Designing a minibinder against a clostridial DUF3189 protein

The target was a DUF3189 domain-containing protein from Clostridia, with this sequence: MRIIYSCYWGSYLAVVAASLHLGLIEEFDLKSILQLPFFGKLPECELGRIYYMGTDNIGRRVYIMGSKKAGRVVERALKGIAGIYDMNSNSVVFADLLPYGNVFYSIGCFLVHRLKLKTLGNAFLILGLKKSFRSIKRFVEEIKEKSE

The binder was a three-helix protein of 73 residues, which started as: SKKLENKKREEQFYKATKNLFKKDGVYKKEEFKIVFNAQEDFIKDNFPPDSDKYKSFSRGVKKVKKEYKKELQ

A model of the two together, with the target as the first chain:
């Protein structure tokens, strides 16, 4: 069983969701989030690359990726491969965090990735992540229940 | 025949991938790249590089990438 958490860039919302899934964090804590694997470290050239984050206590392998707005197409592509190559149809769960963005998050991403203003952009990203944290946590619990 | 079976899977992959990009309308060039990167990494995670399935996938990817060269740049 593979769980792929996705967001626009892969290194913010998806990292937070995957970390909640794996128990690397339980509550919003700035220092802990900034130290998470891959957090803020995936540039545009890494879009579509699937990175292993860990395995949970029941053996589900947890990954992250950046899919921009193409998450539905990516999901269909991966499930199509599973069918062609005789993989279990339930072997992959694609969990897109794109809807959990907000204005602060969007401003932060623009500042970091387009204007290269990392310090200011990170401040906005953290505010956006704080705003969405509880919704992301609820979403992760739903994914864990659905794939159990 | 094993050779025929691998060719059949290669063709299935090619057709399925074209339908993904055709069915949902016009996709941007970066979206093609994202999908191919994900497919490559997903297959690498599931099959040994010396397996027939991995080799069949690799040939199918090369075929699709050649046809969609503009969209992948």
């Amino acid at each position: 069983m593979r769980i792929i958490y996705s967001c626009y860039w892969g290194s913010y919302l998806a990292v937070v969701a995957a970390s909640l899934h794996l128990g690397l964090i339980e509550e919003f804590d700035l220092k802990s989030i900034l130290q998470l694997p891959f957090f803020g470290k995936l540039p545009e050239c890494e879009l579509g690359r699937i990175y292993y984050m860990g395995t949970d206590n029941i053996g589900r392998r947890v990954y992250i990726m950046g899919s921009k707005k193409a998450g539905r197409v990516v999901e269909r592509a991966l499930k199509g491969i599973a069918g062609i190559y005789d993989m279990n149809s339930n072997s992959v769960v694609f969990a897109d965090l794109l809807p959990y963005g907000n204005v602060f998050y969007s401003i932060g991403c623009f500042l970091v990735h387009r204007l290269k203003l990392k310090t200011l952009g990170n401040a906005f990203l953290i505010l956006g992540l704080k705003k969405s944290f509880r919704s992301i946590k609820r979403f992760v619990e739903e994914i864990k229940e659905k794939s159990e | 025949s094993k050779k025929l079976e691998n060719k059949k899977r290669e063709e299935q992959f090619y057709k399925a991938t074209k339908n993904l990009f055709k069915k949902d309308g016009v996709y941007k060039k970066e979206e093609f790249k994202i999908v191919f990167n994900a497919q490559e990494d997903f297959i690498k995670d599931n099959f040994p590089p010396d397996s027939d399935k991995y080799k069949s996938f690799s040939r199918g990817v090369k075929k699709v990438k050649k046809e969609y060269k503009k969209e992948l740049q």

The site on the target combined a largely hydrophobic helical face, from V73 to Y85, with a loop from L47 to I50 that offered backbone hydrogen bonds. The target's basic R2, R49, R61, K68 and R76 bordered these surfaces.

All structures and effects on binding were computed, and none was measured. Each design was made from the template, meaning the best design so far, and its substitutions were carried forward only if it improved on that template.

The first design carried V35A, in the binder's second helix, and was predicted to be tolerated, with no gain. Valine had rested against target V73, whereas alanine touched V74, so one small hydrophobic contact apparently stood in for another.

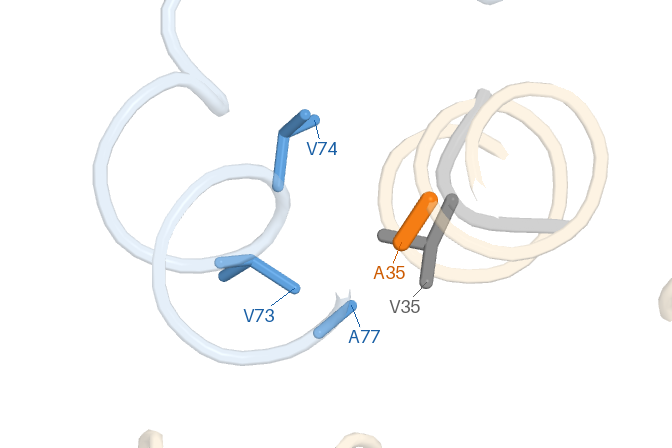
V35A beside target V73, V74 and A77, with the old side chain in gray, the new one in orange and target residues in blue. Here and below, any dashes link polar atoms that lie close in one sampled model; the text counts only contacts that most of the models share.

E31G, F36R and N37R, all in the second helix, together had a negative predicted effect. Glycine gave up the contact with target A70, and position 36 had no stable partner before or after. R37 added a hydrogen bond to the backbone of target C45 but brought positive charge near target R49. Either repulsion or glycine's poor helix propensity could have contributed.

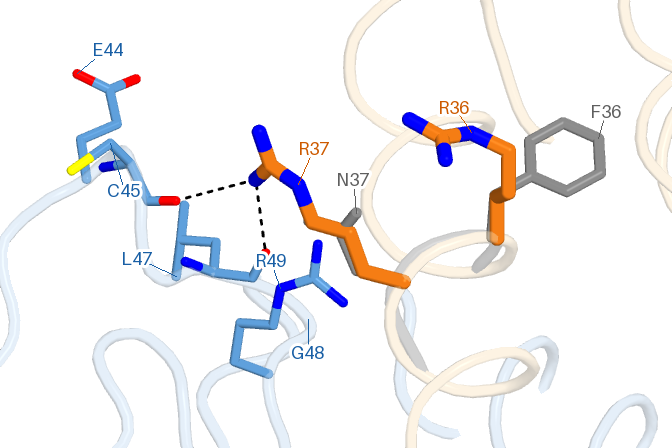
N37R and F36R, shown with target C45, L47, G48 and R49.

Pairing N37R with R9H, in the first helix, was predicted to be advantageous. H9 stayed against target I84 and Y85, though without arginine's hydrogen bond to the I84 backbone or its salt bridge to target D86. R37 kept asparagine's contacts, now with a like charge nearby, and binder F13 and K53 gained interactions with target Y85. The contacts did not clearly explain the gain. Both substitutions entered the template.

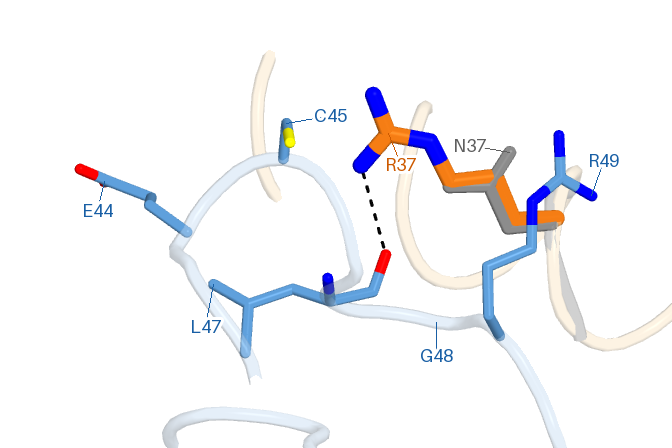
N37R beside target L47, G48 and R49.

A design with D24L in the first helix and F42M and D45H in the second was predicted to bind more weakly. Removing the aspartates cost salt bridges to target R76, R2 and R61, while methionine traded target I81 for M87. H45 found the backbone of target I50, but this may have been poor compensation for the lost charge pairs.

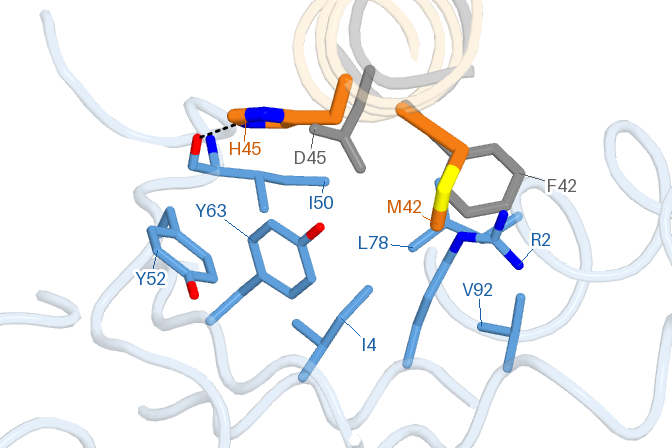
F42M and D45H among target R2, I50, Y63, L78 and V92.

I43M in the second helix, with F47I in the following loop, was neutral by the model. Methionine reached target Y85 as well as I81, while isoleucine left Y85 and only grazed target M87. The gain and loss may have cancelled, and the template stood.

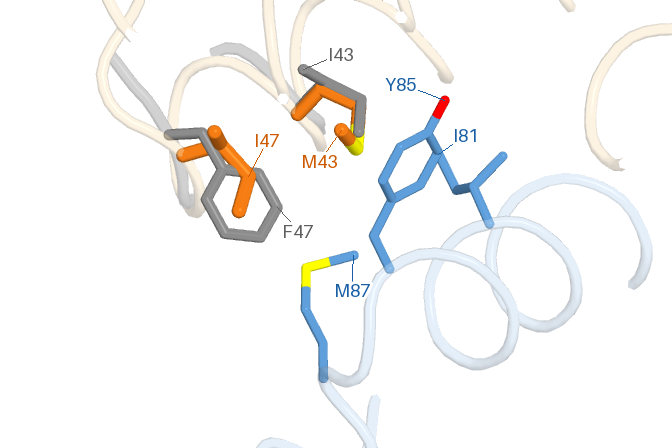
I43M and F47I near target I81, Y85 and M87.

For F13W, in the first helix, the predicted effect was negative. Tryptophan still met target I81 and I84 but lost Y85, suggesting that the larger ring fitted this hydrophobic patch less well.

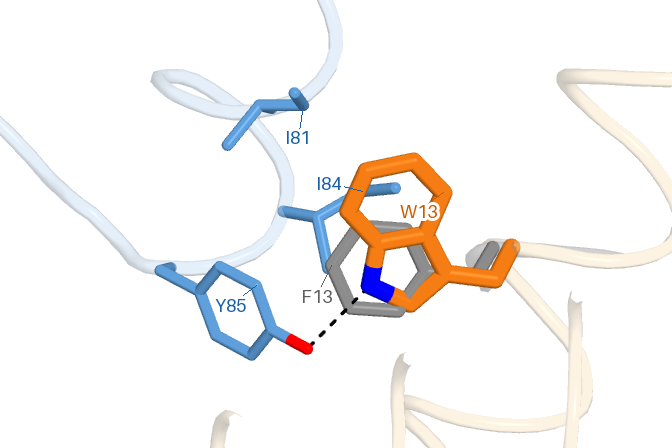
F13W beside target I81, I84 and Y85.

I34V and Q39M, in the second helix, made the design less likely to bind, by the model. V34 still lay against target L47, G48, S67 and K68, and M39 against target A77 and I81. With the partners unchanged, the contacts left the decline unexplained.

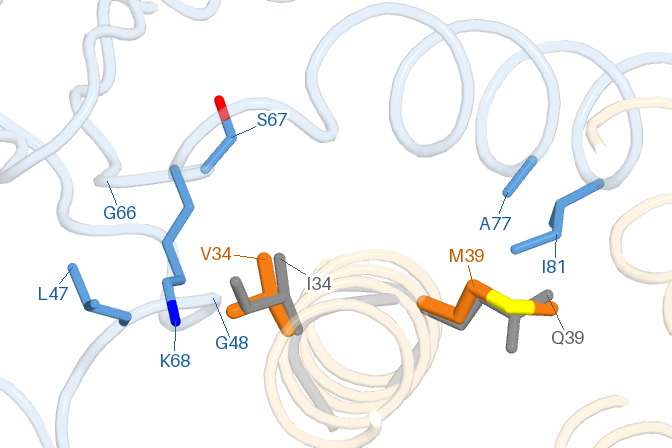
I34V and Q39M with target L47, G48, S67, K68, A77 and I81.

The combination of F13Y, A38K and F47I was predicted to be tolerated, leaving the template unchanged. In the second helix, K38 still hydrogen-bonded to target G48 and laid its long chain against target M65 and V74, while I47 added target M87. Possibly offsetting this, Y13 retained only target I81, and binder E40 lost its salt bridge to target R49.

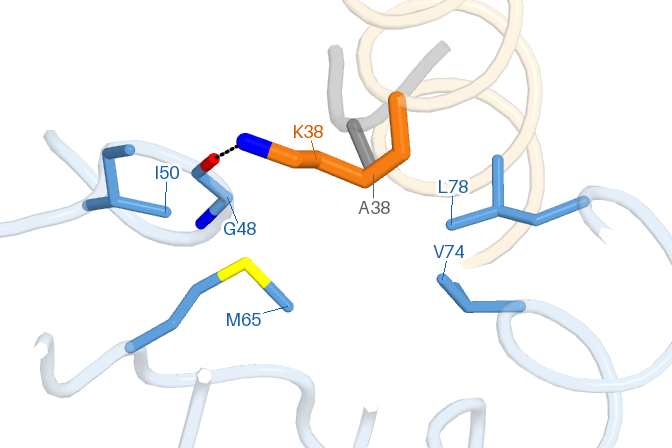
A38K among target G48, M65 and V74.

V35K alone was predicted to be damaging. Lysine kept valine's contact with target V73 and added A77, so it did not lack partners. Since alanine had been tolerated, the likely problem was a long, charged side chain on a nonpolar surface.

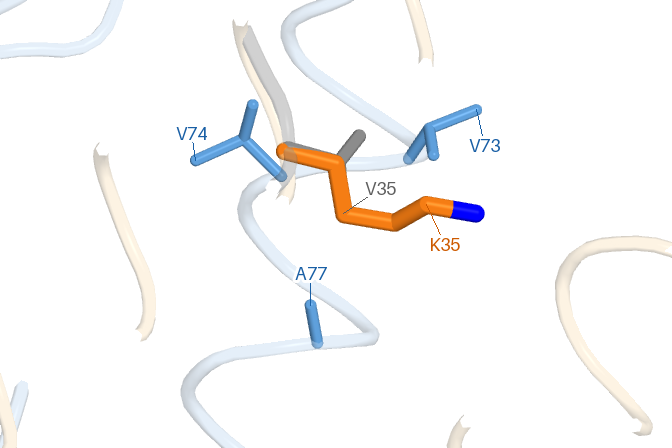
V35K facing target V73, V74 and A77.

With R37F, the design was predicted to bind more tightly. Phenylalanine gave up the hydrogen bond to the backbone of target L47 but stayed against target G48 and R49. A neutral ring can lie along an arginine without repelling it, which plausibly explained the gain. F37 joined the template.

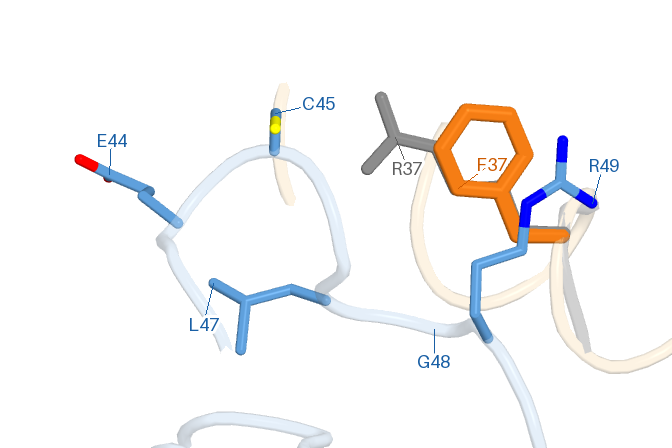
R37F beside target L47, G48 and R49.

F13T with D24N made little predicted difference and was not kept. Threonine exchanged the ring's contacts with target I81, I84 and Y85 for a hydrogen bond to Y85, perhaps an even trade. N24 brushed target R76, whereas D24 had no lasting partner in this template.

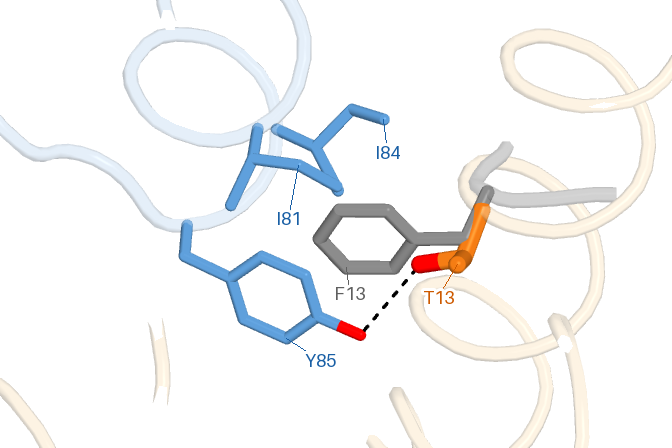
F13T near target I81, I84 and Y85.

Q12L in the first helix and D41V in the second had a strongly negative predicted effect. Leucine preserved the contact with target I84. Valine still touched target I50 but could form neither aspartate's hydrogen bond to that residue's backbone nor its salt bridge to target R49, and binder E40 also lost its bridge to R49. This pointed to D41V, although it was not tested alone.

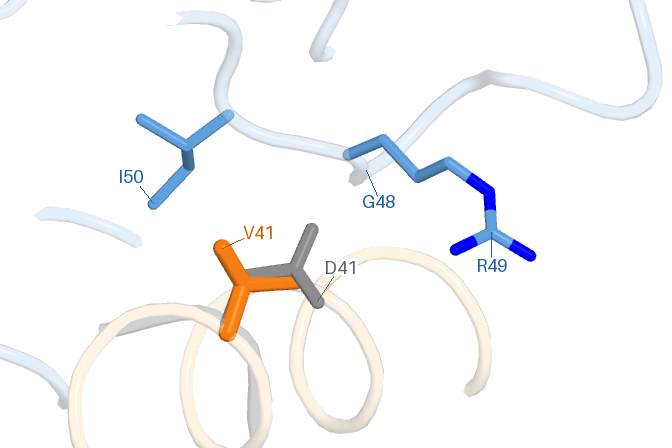
D41V beside target G48, R49 and I50.

A16H in the first helix, together with D24N and I43M, gave a design more likely to bind, by the model. Where alanine had only skimmed target I84, histidine lay against both G80 and I84. N24 met target V73 and hydrogen-bonded to R76, and M43 added target I81 to its contact with Y85. Fuller coverage of the target helix probably helped, but no substitution could be credited separately. All three passed into the template.

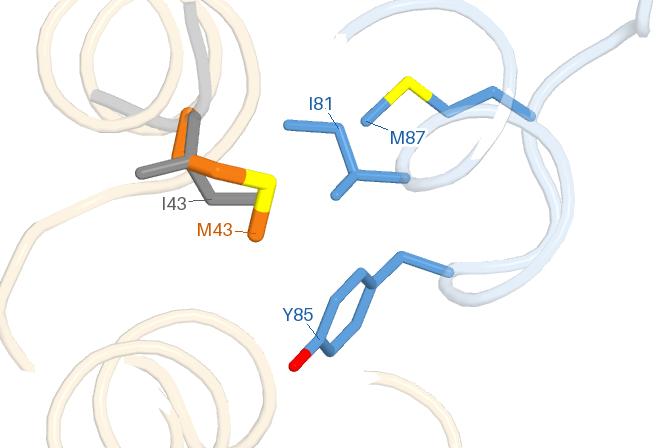
I43M with target I81, Y85 and M87.

On its own, E31G was predicted to be damaging. Glutamate had only a marginal contact with target A70, and glycine had no stable one. So small a loss suggested another cause, perhaps glycine's flexibility weakening the second helix.

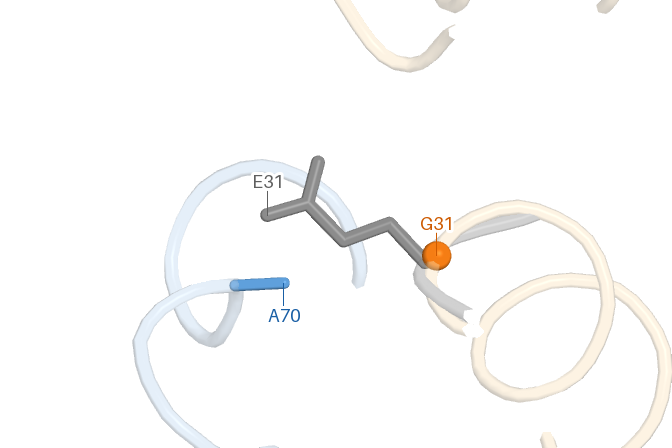
E31G near target A70.

The design carrying N24D, I34S and F47M was predicted to bind more weakly. D24 formed salt bridges with target R72 and R76, but serine lost isoleucine's contacts with target S67 and K68 and scarcely reached L47 and G48. M47 kept target M87 while losing Y85. The reduced packing seemed to outweigh the new charge pairs.

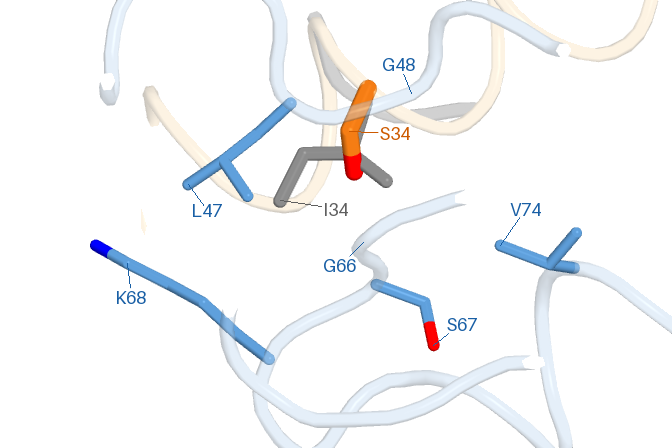
I34S among target L47, G48, S67 and K68.

Combining E31G with F37R had a negative predicted effect. Glycine again lost the light touch on target A70. Arginine hydrogen-bonded to the backbone of target C45 and L47 but returned positive charge to the vicinity of target R49. The result agreed with the single substitutions at both positions.

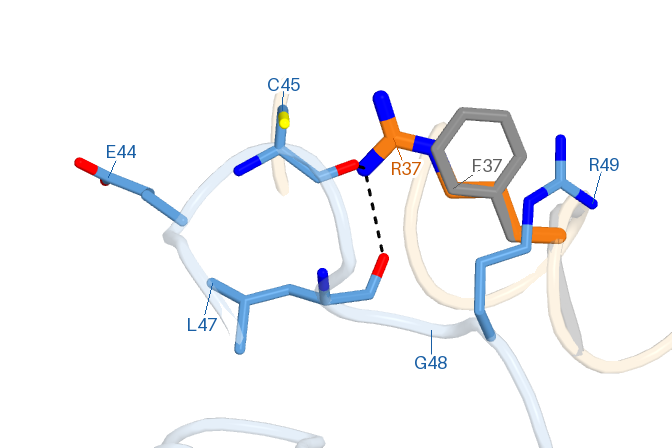
F37R beside target C45, L47, G48 and R49.

F13I, E30D and F57I, one in each helix, left the design less likely to bind, by the model. I13 added target I84 and Y85, and D30 kept the salt bridge to target K68. I57 gained target I81 but lost a backbone hydrogen bond with Y85. Binder H9 and H16 also lost interactions with target I84, and these mixed changes singled out no cause.

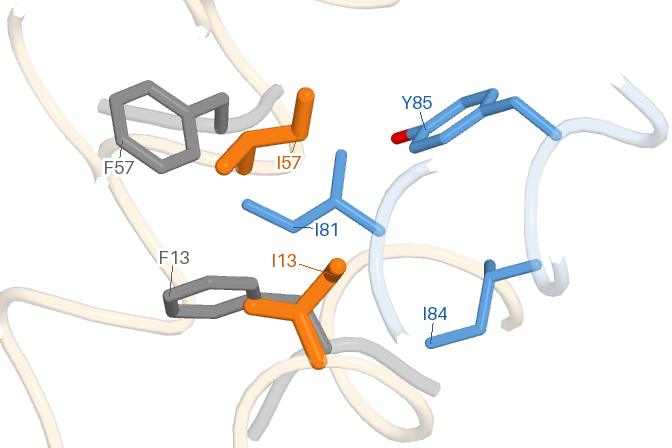
F13I and F57I around target I81, I84 and Y85.

I34K, F42L and D45P, all in the second helix, were predicted to be severely damaging. K34 lost target K68, and the smaller L42 no longer reached target R2 or A82. Proline abolished aspartate's salt bridges to target R2 and R61 and its hydrogen bond to Y63. Lacking a backbone amide hydrogen, it may also have distorted the helix, though its share of the damage was not isolated.

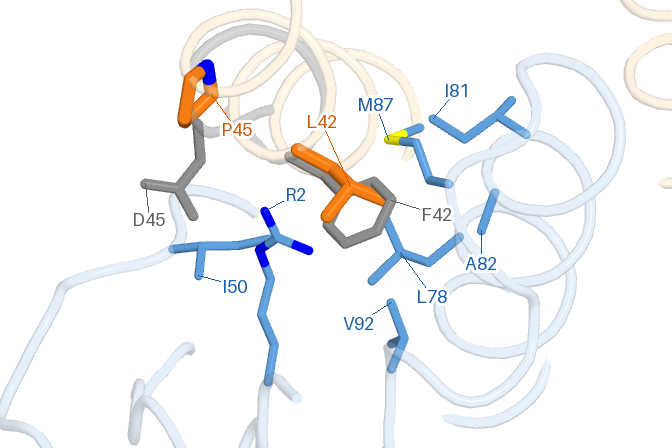
F42L and D45P with target R2, L78, I81, A82, M87 and V92.

With E5D in the first helix, plus M43I and F47Y, binding was predicted to be weaker. D5 no longer sat near the like charge of target D86, and Y47 kept target Y85 and M87. However, I43 lost target I81 and binder H9 came away from target I84, which may have loosened the hold on the target helix.

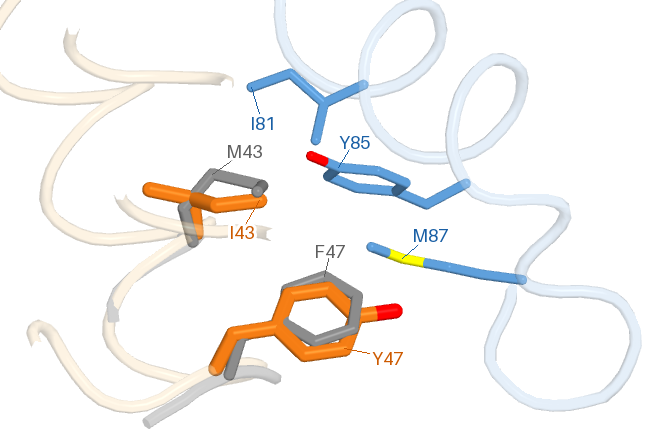
M43I and F47Y beside target I81, Y85 and M87.

The best design overall carried R9H, A16H, D24N, N37F (by way of arginine) and I43M. By the model, it was far more likely to bind than the starting design, and its interface was predicted with confidence. Its sequence was: SKKLENKKHEEQFYKHTKNLFKKNGVYKKEEFKIVFFAQEDFMKDNFPPDSDKYKSFSRGVKKVKKEYKKELQ

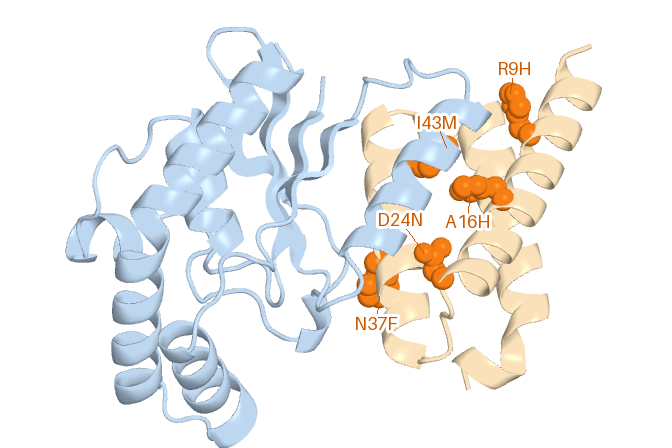
The final complex, with the target in pale blue, the binder in pale orange and side chains that differ from the start as orange spheres.

Taken together, the predictions favored a binder whose second helix carried the interface. They preferred aspartates at binder positions 41 and 45, the former facing target R49 and the I50 backbone, the latter target R2, R61 and Y63. They also favored large hydrophobic side chains at 34, 42 and 43, although the evidence for all these positions came from combined substitutions. Single substitutions supported a neutral aromatic ring at 37, a small nonpolar residue at 35, and phenylalanine over tryptophan at 13. Along the first helix, H9, H16 and N24 belonged to favorable combinations that covered the target's helical face.

The predictions argued against glycine at binder position 31, lysine at 35 and arginine in place of the ring at 37. Above all, they disfavored the designs that replaced D41 with valine or D45 with proline, removing an acidic partner for the target's arginines.